The target is a pyridoxamine 5'-phosphate oxidase N-terminal domain-containing protein from Archaea.

Target sequence: MVKFTPKEIKFLKANEGCRVATSADDNPHISPVTYYFEDGYFYFATDYDTKKYFNLKKNKNIAISVDIYNPGKHKGVVVQGVSTFIEKGSEFKRLYDIFYKNFAWVRAMAWKEGEAPFVKITPKKKASWGIG

Starting nanobody, numbered sequentially along its chain: EVQLVESGGGVVQPGGSLRLSCAASGFVRGIIVMYWYRQAAGIERELIARITRGLRTDYVDSVKGRFTISRDNSENTMYLQMNSLRAEDTGLYYCAAEILIDYSGIFTEYWGQGTLVTVSS

All structures and binding effects described here are computed, not measured.

## Step 1: R53S, Y103W, G105E

What happens when the nanobody takes R53S in CDR2, with Y103W and G105E in CDR3? Predicted affinity falls, so the starting design remains the incumbent. Originally, R53 rests against target M109, Y103 lies against target D47, W111 and A116, and the G105 backbone hydrogen-bonds to target T34. The variant cannot be placed reliably, leaving the cause unclear.

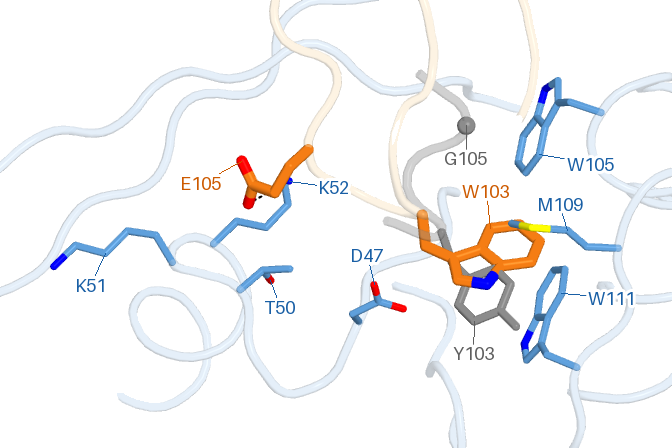
Y103W and G105E near target D47, K52 and W111, with old side chains gray, new ones orange and target residues blue. In every panel, a dashed line is a polar contact in that particular model; the text follows the consensus of the predictions, so the two can differ.

## Step 2: T57P, I99F, I101E

Do T57P in CDR2 and I99F and I101E in CDR3 make a difference? They are predicted to impair binding and are dropped. None of the original residues holds a steady target contact, and the new pose is uncertain, so contacts offer no explanation.

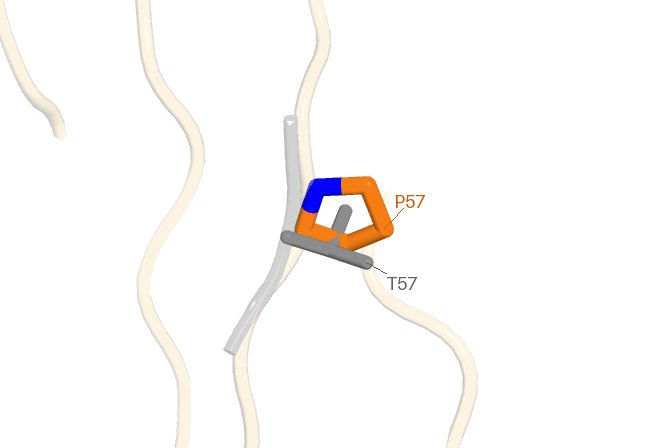
T57P, with the variant laid onto the incumbent's pose.

## Step 3: R53F, Y103A

How does the binder fare with R53F and Y103A? It ranks better and becomes the incumbent. F53 lies against target R107 and A108, whereas arginine met M109. A103 keeps the backbone hydrogen bond to target D47 and trades W111 and A116 for T46 and M109. In CDR1, R29 now packs against target M109, and I32 against target W105. Shedding the tyrosine ring may let the loops settle closer, but neither change is tested alone.

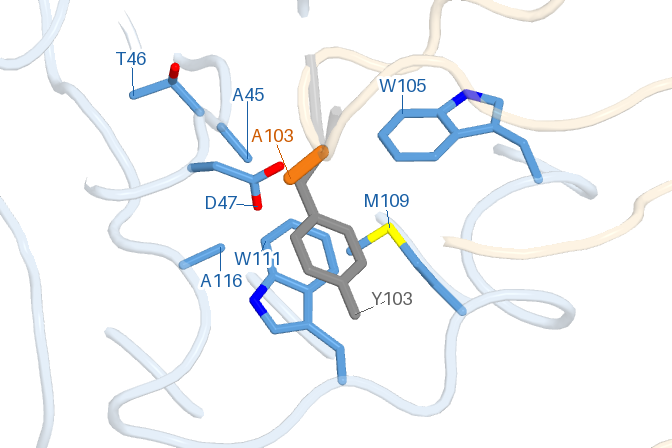
Y103A among target T46, D47, M109 and W111.

## Step 4: R29V, S104V, G105N

What follows from R29V, S104V and G105N? Predicted affinity decreases sharply. In the incumbent, R29 forms a salt bridge with target D47, while S104 hydrogen-bonds to target K52 and the backbones of T34 and A45. Valine side chains offer neither charge nor hydrogen bonds, a plausible cost, though the variant yields no dependable structure.

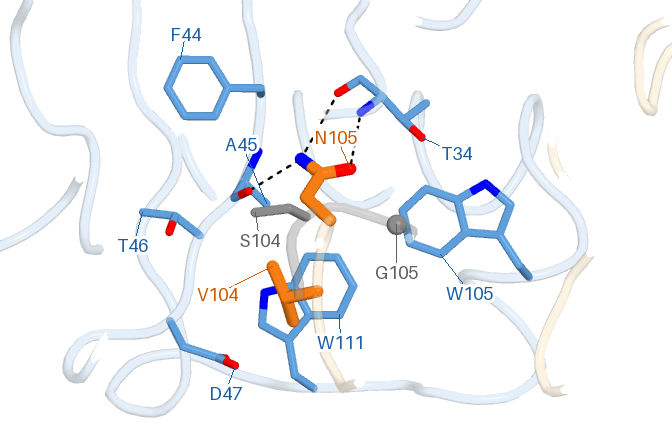
S104V and G105N near target T34, A45 and T46.

## Step 5: I32L, G105E

And if I32L is paired with G105E? The design is far less likely to bind, by the model, and has no clear pose. I32L reshapes a hydrophobic side chain that rests on target W105. G105E adds bulk and charge where glycine's backbone meets target T34, making it the likelier cause.

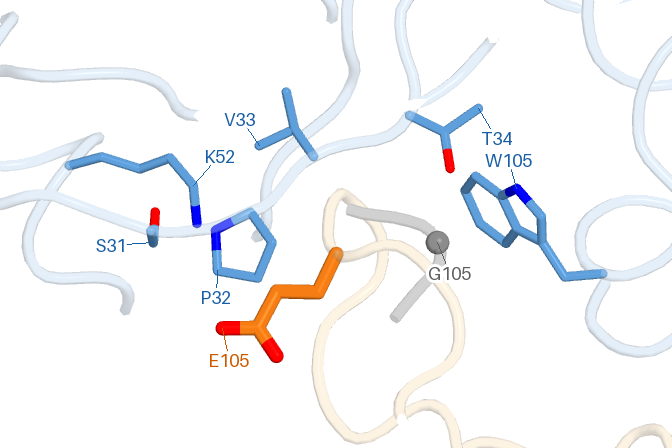
G105E near target P32, V33 and T34.

## Step 6: I31V, F53I

Where do I31V in CDR1 and F53I in CDR2 lead? The variant ranks worse. I53 still reaches target A108 but not R107, position 31 loses its faint touch on target A108, and binder I32 leaves target W105. A flat aromatic ring may cover this helix better than a branched side chain.

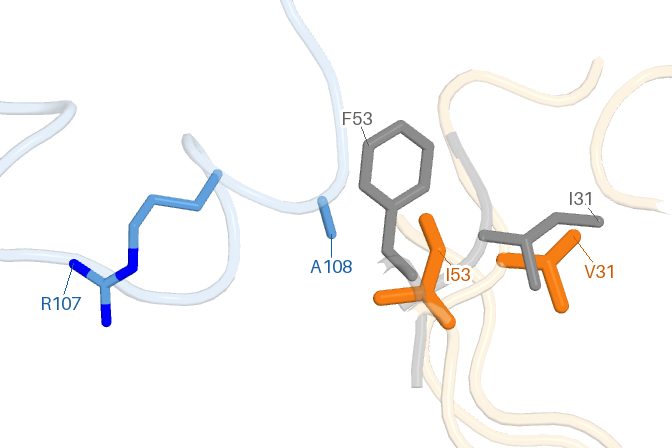
F53I and I31V beside target R107 and A108.

## Step 7: I32L, G54E, L55G, F107P

What comes of combining I32L with G54E and L55G in CDR2 and F107P in CDR3? Predicted affinity rises substantially, giving a new incumbent. L32 touches target A104 as well as W105, and E54 forms a salt bridge with target R107, where glycine had no steady partner. Binder positions 55 and 107 make no lasting contact before or after.

The gains along the helix may outweigh S104's lost contacts with target V33, A45 and K52, though the credit cannot be divided. I32L's presence here also strengthens the case against G105E in step 5.

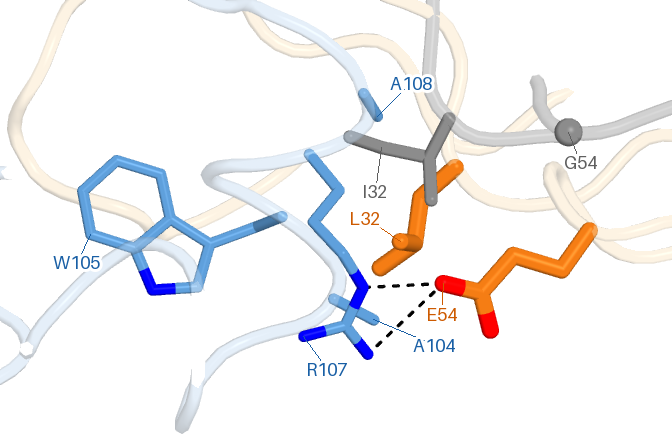
I32L and G54E beside target A104, W105 and R107.

## Step 8: L100I, G105L

How does CDR3 respond to L100I and G105L? The pair is predicted to impair binding severely. I100 keeps leucine's contacts with target W105 and M109. L105, however, meets target P32 and lacks glycine's hydrogen bond to T34. Binder I106 comes off target P32 and V33, and E54 loses its salt bridge, suggesting that the added bulk displaces the loop.

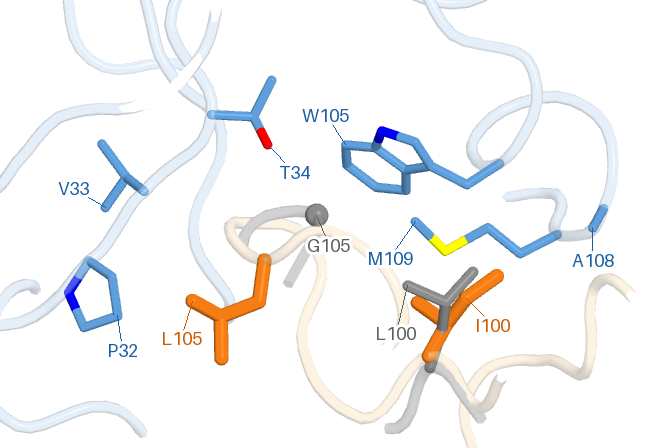
L100I and G105L near target P32, T34, W105 and M109.

## Step 9: V28I, R56I, I101L

What about V28I, R56I and I101L, one in each CDR? Predicted affinity increases, and all three are carried forward. Positions 28 and 56 still have no steady target contact, and 101 still only grazes target D47. Binder E54 adds packing against target R107, so the effect may be indirect; the changed residues' own contacts do not explain it.

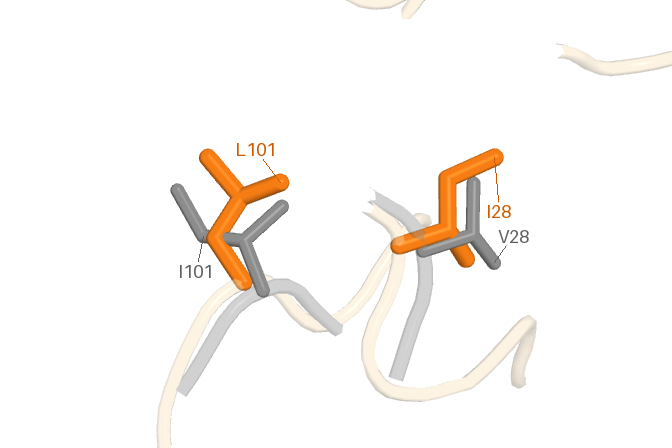
I101L and V28I, with no target residue close enough to draw.

## Step 10: R29H, D102F, G105I

Which way do R29H, D102F and G105I move the design? It ranks far worse. Histidine, usually uncharged, probably cannot replace R29's salt bridge to target D47. D102 only brushes target D47 and M109, and G105 now lightly touches target T34 and W105, but larger residues may not fit there. No trustworthy pose is available to check this.

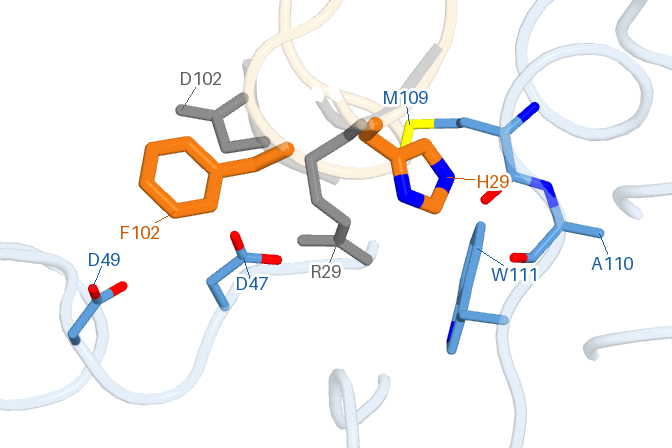
R29H and D102F laid onto the incumbent's pose, near target D47, D49 and M109.

## Step 11: L32F, L100W, A103F, S104L

What do the larger side chains of L32F, L100W, A103F and S104L bring? Predicted affinity falls steeply. In the incumbent, L32 and L100 both meet target W105, A103 sits against target A45 and T46, and S104 against target V33. Enlarging them all may overcrowd the interface, although the variant's placement is unresolved.

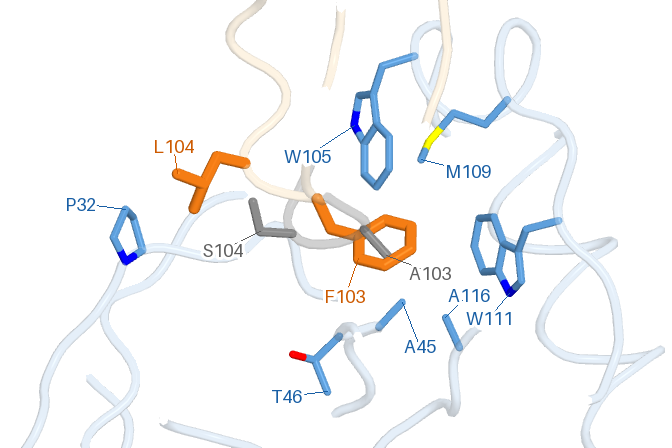
A103F and S104L among target P32, A45, T46 and W111.

## Step 12: G30D, L32F, G105T

How do G30D, L32F and G105T work out? By the model, binding becomes much less likely. D30 packs against target M109, F32 adds target A108, and T105 meets target P32. Yet binder I106 loses that proline, and E54 parts from target R107. This echoes step 8, again suggesting that a side chain at binder position 105 disturbs contacts that new packing cannot replace.

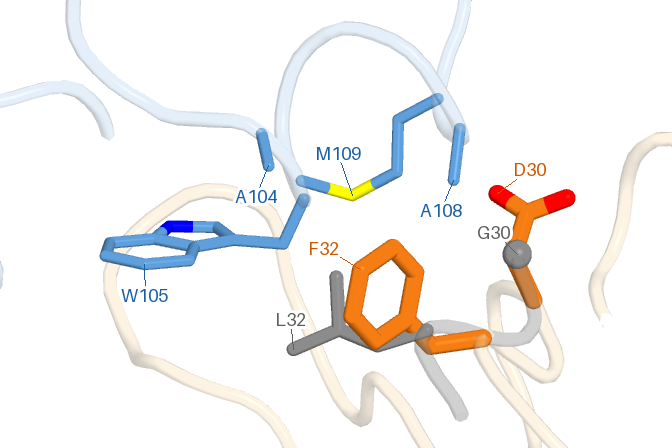
L32F and G30D beside target A104, W105, A108 and M109.

## Step 13: S104Y, G105L

What if the neighboring changes S104Y and G105L arrive together? Predicted affinity decreases greatly. The incumbent's S104 pairs backbone to backbone with T34 in a target strand, a close approach that probably needs small residues. That remains an inference, since the model settles on no convincing complex.

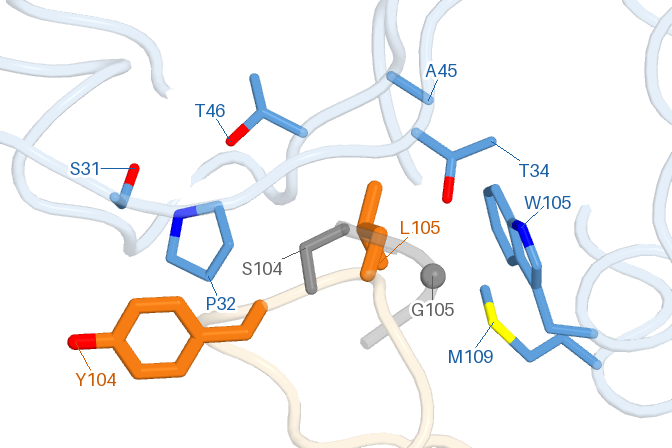
S104Y and G105L near target P32, T34 and A45.

## Step 14: V33I, E54D, L101Y

What is the effect of V33I in CDR1 with E54D and L101Y? The design ranks worse. The shorter D54 keeps the salt bridge to target R107 but no longer packs against it. Binder position 33 stays out of steady contact and 101 still skims target D47, while binder D102 comes close to that same acid. Lost packing and charge repulsion may both contribute.

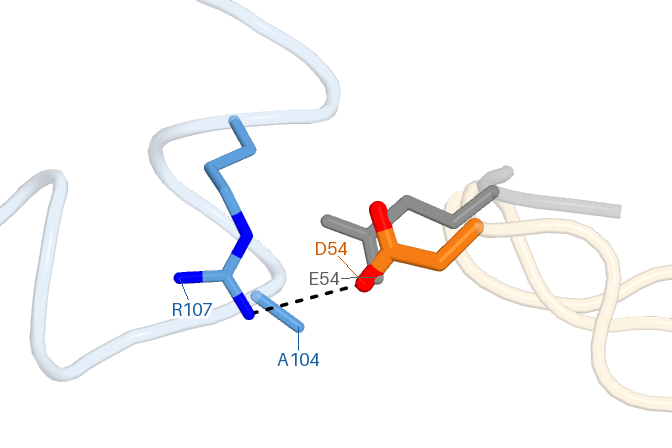
E54D beside target A104 and R107.

## Step 15: E54R, A103Y

What results from reversing a charge with E54R and restoring tyrosine with A103Y? Together they are predicted to impair binding strongly. R54 faces target R107 with a like charge, replacing the salt bridge. Y103 regains target W111 and A116, but binder D102 again approaches target D47. Repulsion is a likely cause, and the ring's bulk may add to it.

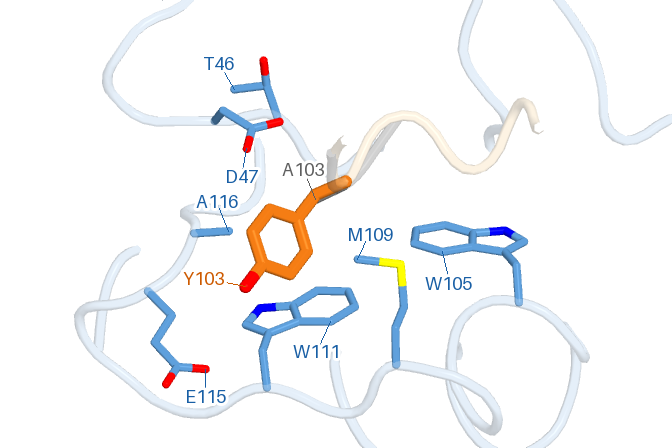
A103Y among target D47, M109, W111 and A116.

## Step 16: R29E, D102T

How does the model judge R29E with D102T? The variant ranks far worse, and the incumbent stays. The binder adopts a different pose: E29 forms a salt bridge with target R19, and T102 pairs its backbone with target Y69. Putting an acid opposite target D47 probably disfavors the earlier arrangement.

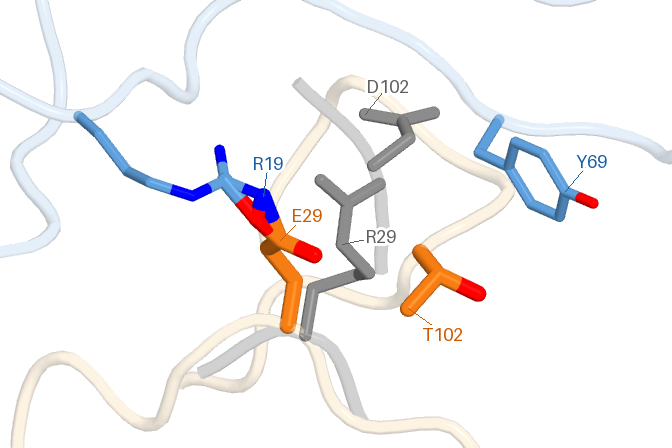
R29E and D102T near target R19 and Y69, with the incumbent laid onto the new pose.

## What the predictions favor

The best design comes from step 9 and ranks far better than the start, with a moderately confident predicted interface. It carries V28I, I32L, R53F, G54E, L55G, R56I, I101L, Y103A and F107P.

Final sequence: EVQLVESGGGVVQPGGSLRLSCAASGFIRGILVMYWYRQAAGIERELIARITFEGITDYVDSVKGRFTISRDNSENTMYLQMNSLRAEDTGLYYCAAEILLDASGIPTEYWGQGTLVTVSS

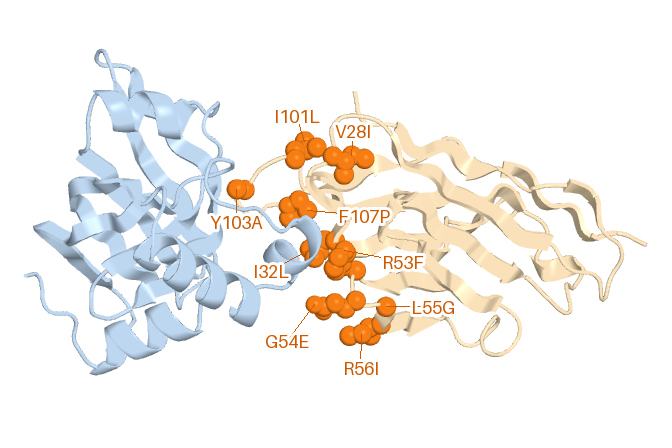
The final complex, with the target pale blue, the binder pale orange and side chains that differ from the start as orange spheres.

Because changes always came in groups, preferences at single positions are inferences. Along the target helix from A104 to M109, the predictions favor hydrophobic cover from binder L32, F53 and L100. They also favor complementary charges: glutamate at binder position 54, long enough both to pair with and lie against target R107, and arginine at 29 opposite target D47.

In CDR3, they favor small residues that bring the backbone close. A103 hydrogen-bonds to target D47 and S104 to target T34, while G105 appears to let the hydrophobic I106 rest on target P32 and V33. Every variant replacing that glycine ranks worse. By these predictions, a binder should avoid bulk at its positions 103 to 105, positive charge facing target R107, and acids pressed toward target D47.